A tryptophan, set in a helical patch rich in arginines and histidines, is the landmark of this site on 2,4-dihydroxyhept-2-ene-1,7-dioic acid aldolase from Pseudomonas. Facing it is an 83-residue minibinder. All structures and binding outcomes here are computed rather than measured.

Target sequence: MPSSRAHVPTPDAARYLKRLCNHFAHKLPVELTDDRGLLPFDFGTCRLHATPSALLMDAESADAEGLERLQNVVVSHLDRFAWKEGQLPVNWQVA

Starting binder: MSEEVAEKERDALSQIAGGISIEEADRLISEVLIAYSRDRYGKPPPEAYFEEKKNEILYYLRIGDYEELADYLPLVASDFYGY

Modelled complex:
Amino acid sequence: MPSSRAHVPTPDAARYLKRLCNHFAHKLPVELTDDRGLLPFDFGTCRLHATPSALLMDAESADAEGLERLQNVVVSHLDRFAWKEGQLPVNWQVA
Amino acid sequence: MSEEVAEKERDALSQIAGGISIEEADRLISEVLIAYSRDRYGKPPPEAYFEEKKNEILYYLRIGDYEELADYLPLVASDFYGY
């Protein structure tokens, strides 16, 4: 199963986790705790973990097209919620 | 969403947080809403929809809750883009 992960350095990871999860909860059966989230899209699943210094993202899908779509959707929303901090560098690594 | 629309959205939020007048903020948000619709459908949003969203956004501007505004705008965009 195609999968990737990203380590996004930021002091605001918990805030971004909450914003991503609350946003998608309007469309998806999201799971959210204080430091972890689950975004179960039809085309793939993204798992989020906020630490004091980074937002960790694990993405997986049934195929490469779904994985790319998942990565793009998550990163585009993270970029928009990070408007005060500016664009965060997100580098997906094959996992 | 096109990169141009994404930059317009970010620029509007940045200027609003920097302390512009409510009239200027209203103008920038109007431009963003129109940009969503033109990017997705090639035409401006329906007038009733536009007025409804402007009234909701003006509330956040009046109370100065720019964090809630910044969360709400991507939700509004999801009406056009699906997410």
């Amino acid at each position: 199963m195609p999968s990737s992960r990203a380590h996004v350095p930021t002091p605001d990871a918990a805030r971004y986790l909450k914003r991503l999860c609350n946003h998608f909860a309007h469309k998806l059966p999201v799971e959210l705790t204080d430091d972890r989230g689950l975004l179960p899209f039809d085309f793939g699943t993204c798992r989020l973990h906020a630490t004091p210094s980074a937002l960790l993202m694990d993405a997986e899908s049934a195929d490469a097209e779904g994985l790319e779509r998942l990565q793009n959707v998550v990163v585009s929303h993270l970029d928009r919620f990070a408007w005060k901090e500016g664009q965060l560098p997100v580098n997906w690594q094959v996992a | 969403m096109s990169e141009e629309v994404a930059e317009k959205e970010r620029d509007a939020l940045s200027q609003i947080a920097g302390g512009i007048s409510i009239e200027e903020a209203d103008r920038l948000i109007s431009e963003v809403l129109i940009a969503y619709s033109r990017d997705r459908y090639g035409k401006p949003p329906p007038e009733a929809y536009f007025e409804e969203k402007k009234n909701e956004i003006l509330y956040y501007l009046r109370i100065g809750d720019y964090e809630e505004l910044a969360d709400y705008l991507p939700l509004v965009a999801s009406d056009f883009y699906g997410y």

Each design mutates the binder and is compared with the running best, initially the starting sequence. Note that W83 is the target's tryptophan, while Y83 is the binder's last residue.

Q: For predicted binding, is D71->E + Y83->I an upgrade or a downgrade?

A: A downgrade. Binder D71 forms a salt bridge with target R19, and Y83 rests against target F24, F41 and F43. Isoleucine may fit that aromatic cluster poorly, but the mutant has no reliable placement to confirm this.

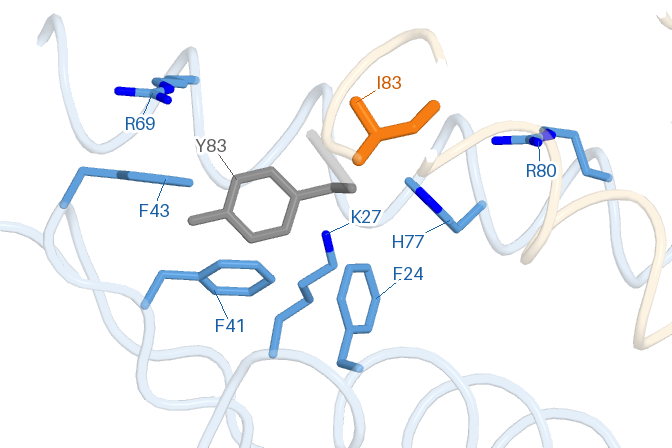
Y83->I overlaid on the earlier pose, old side chain gray and new orange, with target residues including F24, F41 and F43 in blue. The close-ups each come from a single predicted structure, whose polar contacts are dashed; the text goes by what most predictions agree on, which may be fewer bonds.

Q: Is R10->Y + E67->D + D71->W predicted to hurt or help binding?

A: To hurt. Binder R10 hydrogen-bonds to target D79's backbone, E67 pairs with target R15, R19 and K84, and D71 shares R19. The new pose is uncertain, but shortening one acid and removing another plausibly weakens this charge network.

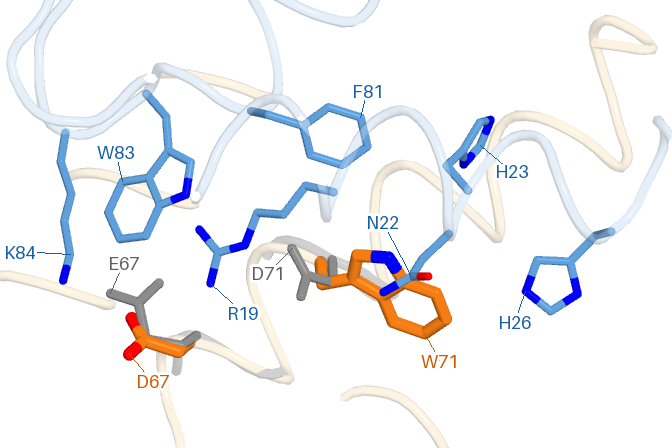
D71->W + E67->D on the earlier pose, near target R19, H23 and K84.

Q: Is E9->D + R10->Q + L13->F expected to increase affinity?

A: No; a decrease is expected. On the binder's first helix, E9 pairs with target R80, while R10 and L13 lie against target W83. Aspartate may fall short and phenylalanine may crowd, though neither is placed reliably.

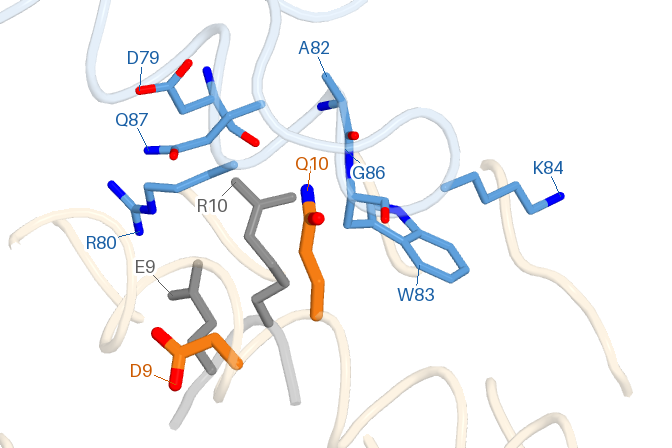
R10->Q + E9->D on the earlier pose, near target D79, R80 and W83.

Q: Is Y66->R + E67->Y a predicted upgrade or downgrade?

A: A downgrade, with no dependable pose. Binder Y66 has no steady target contact, but E67 engages the target's R15, R19 and K84. Losing an acid and adding an arginine probably suits this positive patch badly.

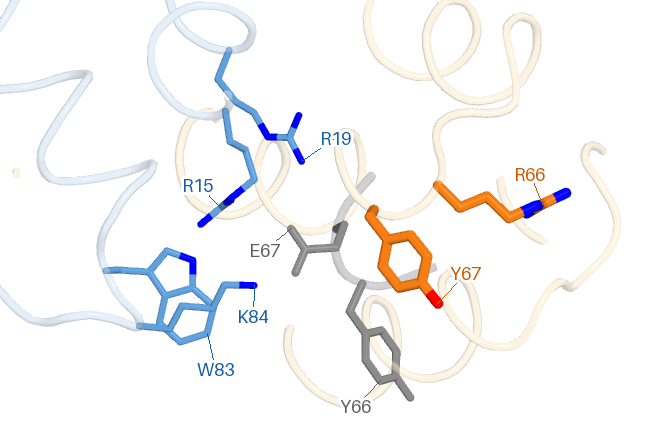
E67->Y + Y66->R near target R15, R19 and K84.

Q: Does E9->D + L73->E + L75->K hurt or help modelled binding?

A: It hurts, and the fit is unresolved. Binder E9 pairs with target R80, which L73 only grazes, and L75 leans on target H26. Replacing two leucines with charges may disturb packing around the binder's fourth helix.

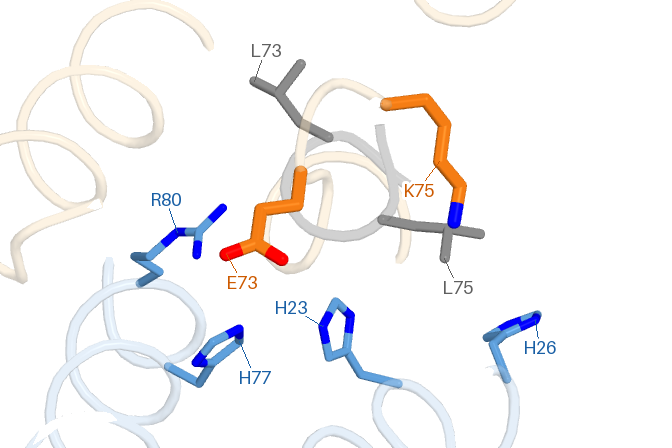
L75->K + L73->E on the earlier pose, near target H26 and R80.

Q: Is R10->K + P74->I expected to raise affinity?

A: Yes, a large increase is expected, and this becomes the running best. Binder K10 stays against target W83 but loses the hydrogen bond to D79. I74, like the proline, contacts target R80 and F81. Isoleucine may fill that space better and, having a backbone NH, steady the fourth helix, but this design cannot separate the two mutations.

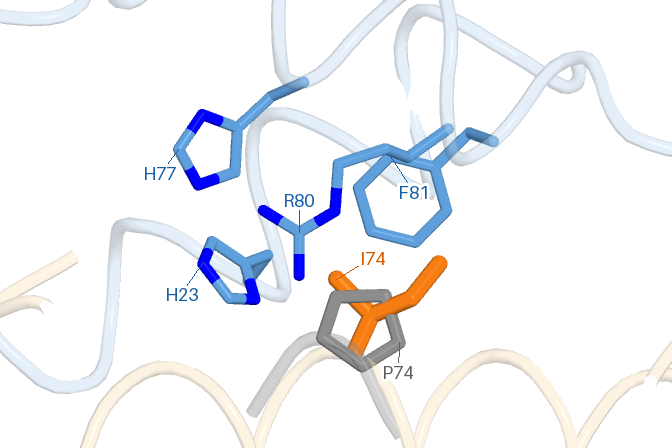
P74->I beside target H77, R80 and F81.

Q: For predicted binding, is E9->M + A12->M + Y83->F an upgrade or a downgrade?

A: A large downgrade. Binder A12 has no regular partner, but methionine cannot replace E9's salt bridge to target R80, and Y83 loses its hydroxyl near the target's phenylalanines. Without a trustworthy pose, either loss is a suspect.

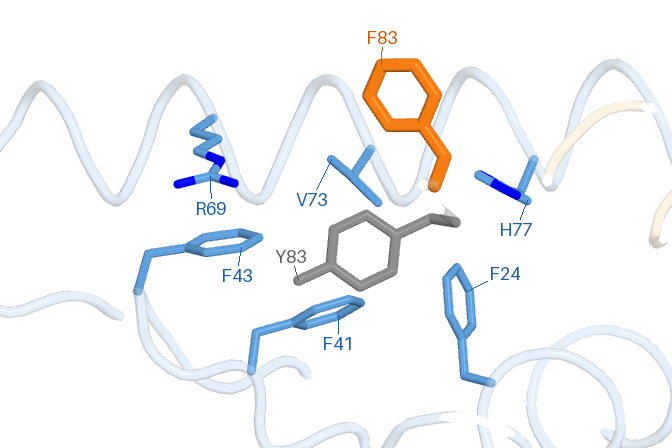
Y83->F on the earlier pose, near target F24, F41 and F43.

Q: Is E9->R + L13->Q + L75->F predicted to hurt or help?

A: To hurt badly, leaving the new contacts unknown. Reversing binder E9's charge probably repels target R80. Glutamine also offers target W83 less hydrophobic surface, and phenylalanine adds bulk near target H26.

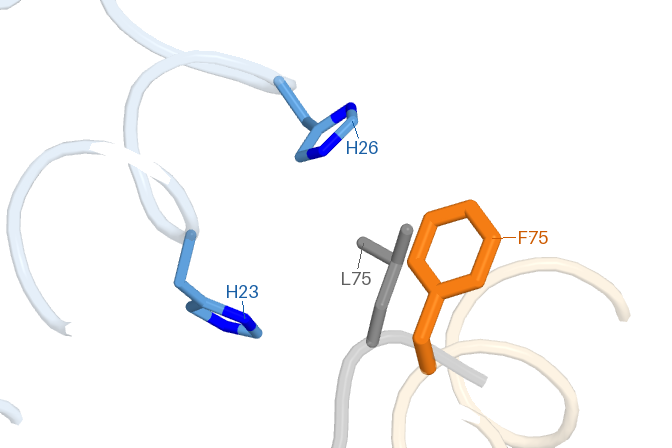
L75->F on the earlier pose, near target H23 and H26.

Q: Is M1->Q + K10->S + A17->L expected to increase affinity?

A: No; a large decrease is expected. Binder M1 touches target R80, while K10 and A17 contact target W83. The mutant's position is unclear, but serine may be too short for that ring and leucine too large.

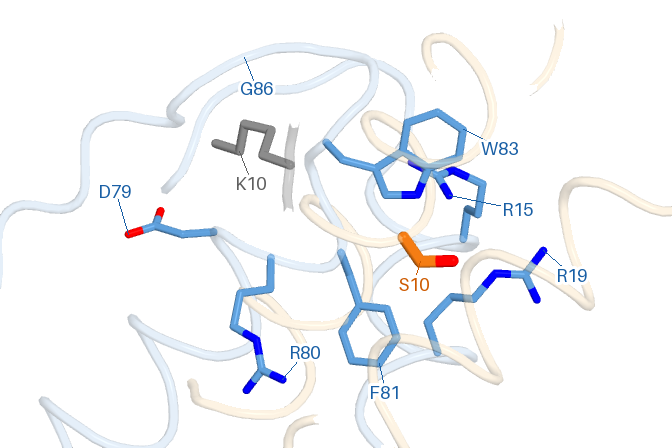
K10->S on the earlier pose, near target D79 and W83.

Q: Is M1->K + A77->W + S78->E a predicted upgrade or downgrade?

A: A steep downgrade, with no settled pose. Binder M1 rests on target R80, which may repel lysine. Binder A77 skims R80, and S78 skims target H23 and K27, so larger side chains may lack room.

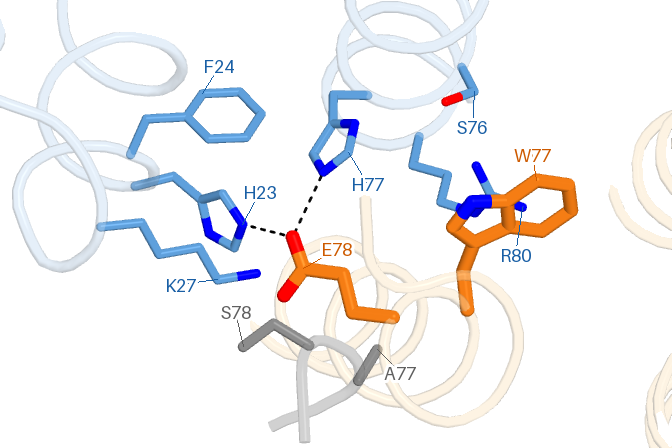
S78->E + A77->W near target H23, K27 and R80.

Q: Does K10->R + P46->D + I74->F hurt or help modelled binding?

A: Neither, so the running best stands. Binder R10 hydrogen-bonds to the backbones of target D79 and W83, F74 reaches W83 as well as R80 and F81, and loop residue 46 still has no steady contact. Binder E67 and Y83 also gain packing against target R19 and K27, respectively. The added contacts bring no evident benefit.

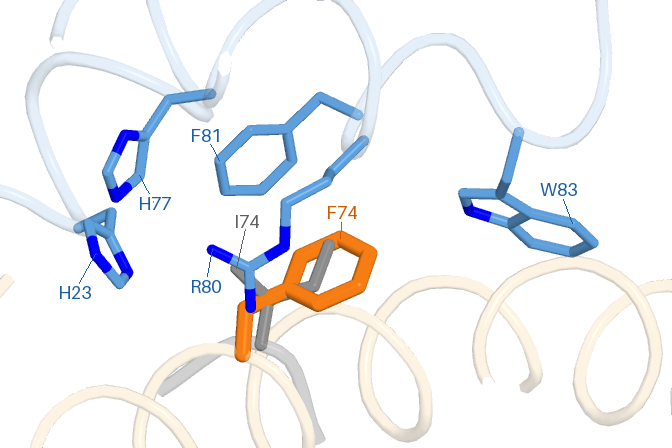
I74->F beside target R80, F81 and W83.

Q: Is M1->W + S14->V expected to strengthen binding?

A: No; much weaker binding is expected. Binder M1 meets target R80, and S14 only brushes target W83. Both replacements are bulkier, but with the mutant's placement doubtful, these contacts hardly explain so large a drop.

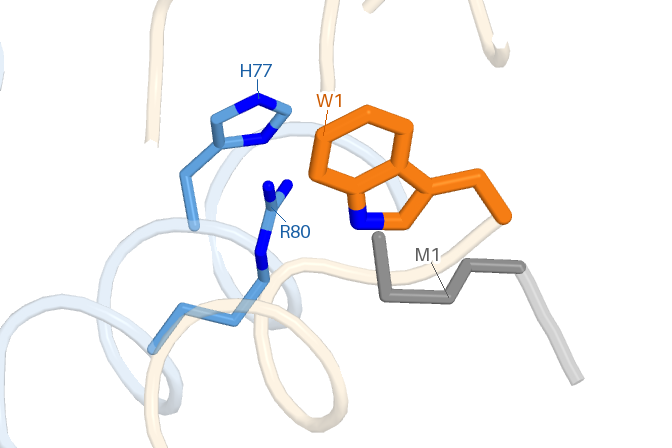
M1->W on the earlier pose, near target H77 and R80.

Q: For predicted binding, is A70->Q + D71->F + I74->Y an upgrade or a downgrade?

A: A large downgrade, with unresolved contacts. Binder position 74 has already tolerated a ring, so likelier causes are tyrosine's hydroxyl, crowding where A70 meets target W83, or losing D71's salt bridge to target R19.

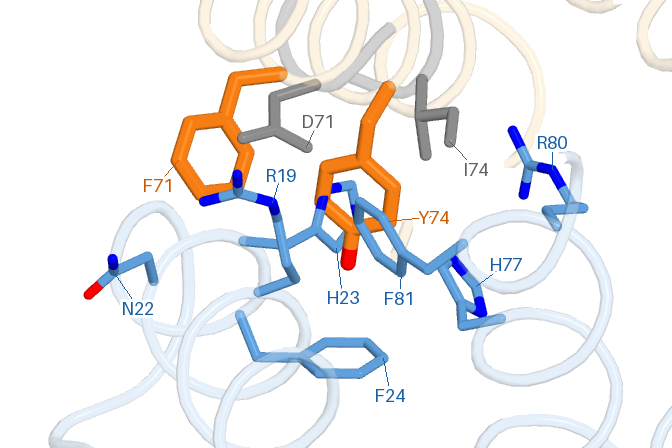
D71->F + I74->Y on the earlier pose, near target R19, R80 and F81.

Q: Is S14->F + D71->E + Y83->H predicted to hurt or help?

A: To hurt greatly, and no clear pose emerges. Phenylalanine may crowd target W83, glutamate may misalign the pairing with target R19, and histidine offers the target's phenylalanines a smaller, more polar ring.

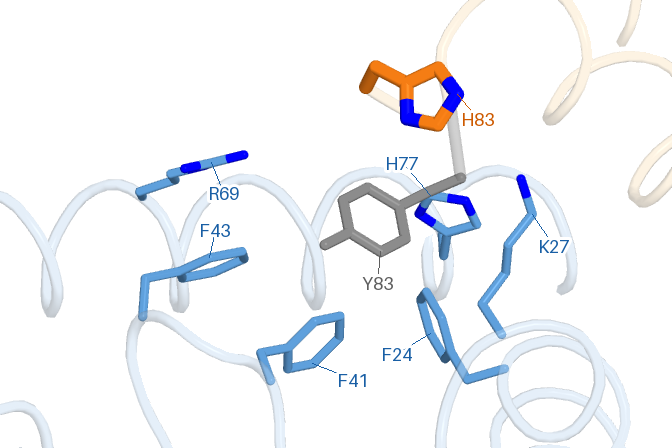
Y83->H on the earlier pose, near target F24, F41 and F43.

Q: Is M1->W + A70->M + S78->L expected to raise affinity?

A: No; a sharp fall is expected. All three binder side chains grow, beside target R80, W83 and H23 respectively. They may hold the surfaces apart, though the modelled complex is too uncertain to tell.

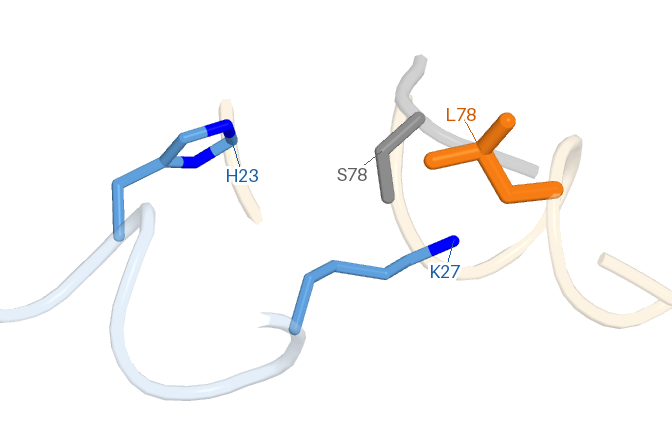
S78->L on the earlier pose, near target H23 and K27.

Q: Is M1->L + K10->Q + E67->I a predicted upgrade or downgrade?

A: A severe downgrade, without a credible pose. Isoleucine cannot make binder E67's salt bridges to target R15, R19 and K84, a likely cost. Altered packing against target R80 and W83 may contribute.

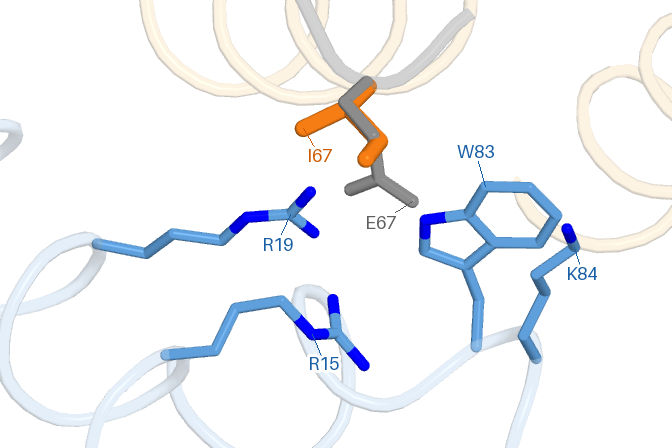
E67->I near target R15, R19 and K84.

Q: Does K10->T + A70->Y + L75->P hurt or help modelled binding?

A: It hurts greatly, and the placement is unreliable. Binder K10 and A70 both touch target W83, where threonine may be short and tyrosine bulky. Proline may kink the helix where L75 meets target H26.

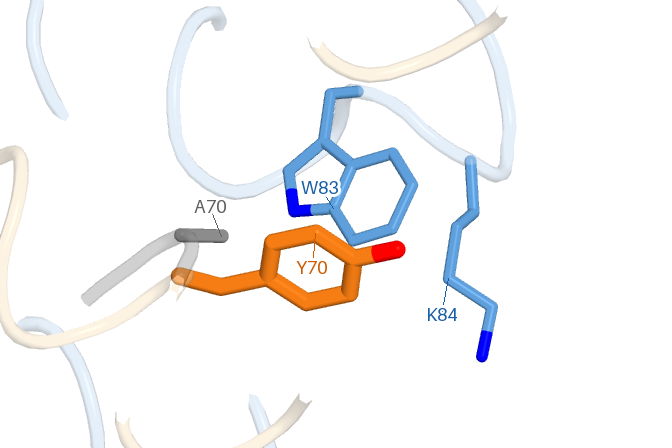
A70->Y on the earlier pose, near target W83 and K84.

Q: Is P46->D + I74->F expected to increase affinity?

A: No; little change is expected, and neither mutation is kept. Binder F74 again adds target W83 to its contacts, and D46 finds no steady partner. The outcome is similar with lysine or arginine at binder position 10, suggesting that the earlier gain owes more to replacing P74.

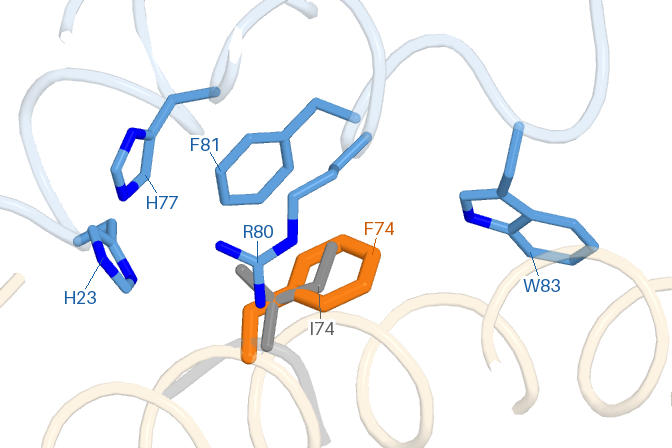
I74->F near target H77, R80, F81 and W83.

Q: For predicted binding, is S14->N + L33->I + A77->G an upgrade or a downgrade?

A: An upgrade, and the new running best. Where binder S14 only brushes target W83, the longer asparagine hydrogen-bonds to its backbone. Binder residue 33 still lacks a steady contact, and G77, like alanine, grazes target R80. The new bond is a plausible cause, though no design isolates it.

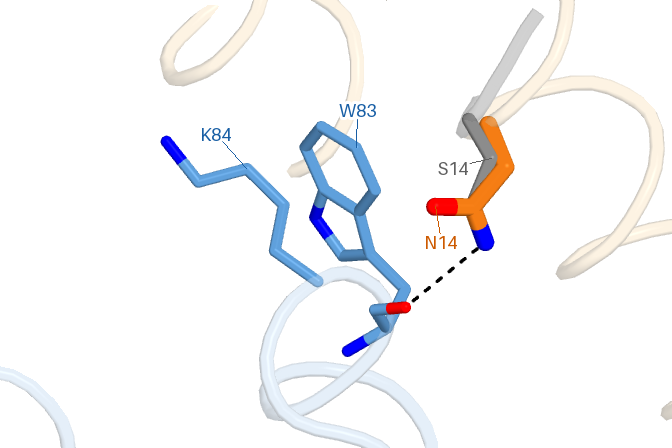
S14->N beside target W83 and K84.

The best design overall carries R10->K + S14->N + L33->I + P74->I + A77->G. Its interface is modelled confidently, and it is predicted to bind far better than the start.

Final binder: MSEEVAEKEKDALNQIAGGISIEEADRLISEVIIAYSRDRYGKPPPEAYFEEKKNEILYYLRIGDYEELADYLILVGSDFYGY

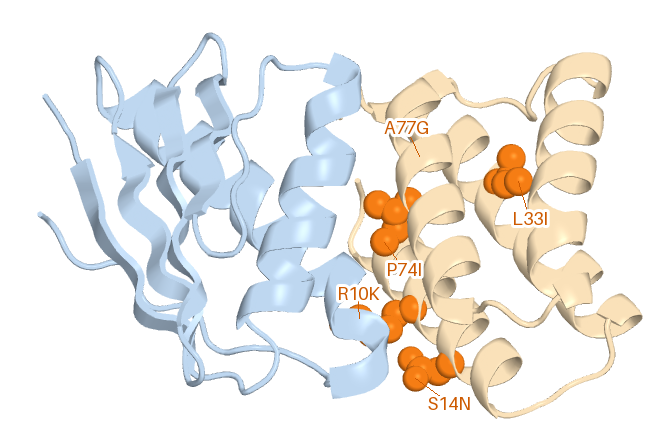
The final complex, target pale blue and binder pale orange, with side chains that differ from the start as orange spheres.

The predictions favor a binder that surrounds target W83 closely, using K10 and L13 for packing, small alanines at 17 and 70, and N14 for a backbone hydrogen bond. In the final model, K10 also forms a salt bridge with target D79. Against target R80 and F81, they favor isoleucine or phenylalanine at binder position 74.

They also favor acids opposite the target's positive charges: binder E9 for R80, D71 for R19, and E67 for R15, R19 and K84. Binder M1 and L75 supply nonpolar contact with target R80 and H26. Binder Y83 sets its ring against target F24, F41 and F43, while its backbone hydrogen-bonds to target H23 and H77.

Designs that remove or resize those acids, replace M1, L75 or Y83, or put bulky groups at binder positions 17, 70, 77 or 78 all fare worse in prediction. Because the mutations come in groups, these are patterns to avoid rather than verdicts on single residues.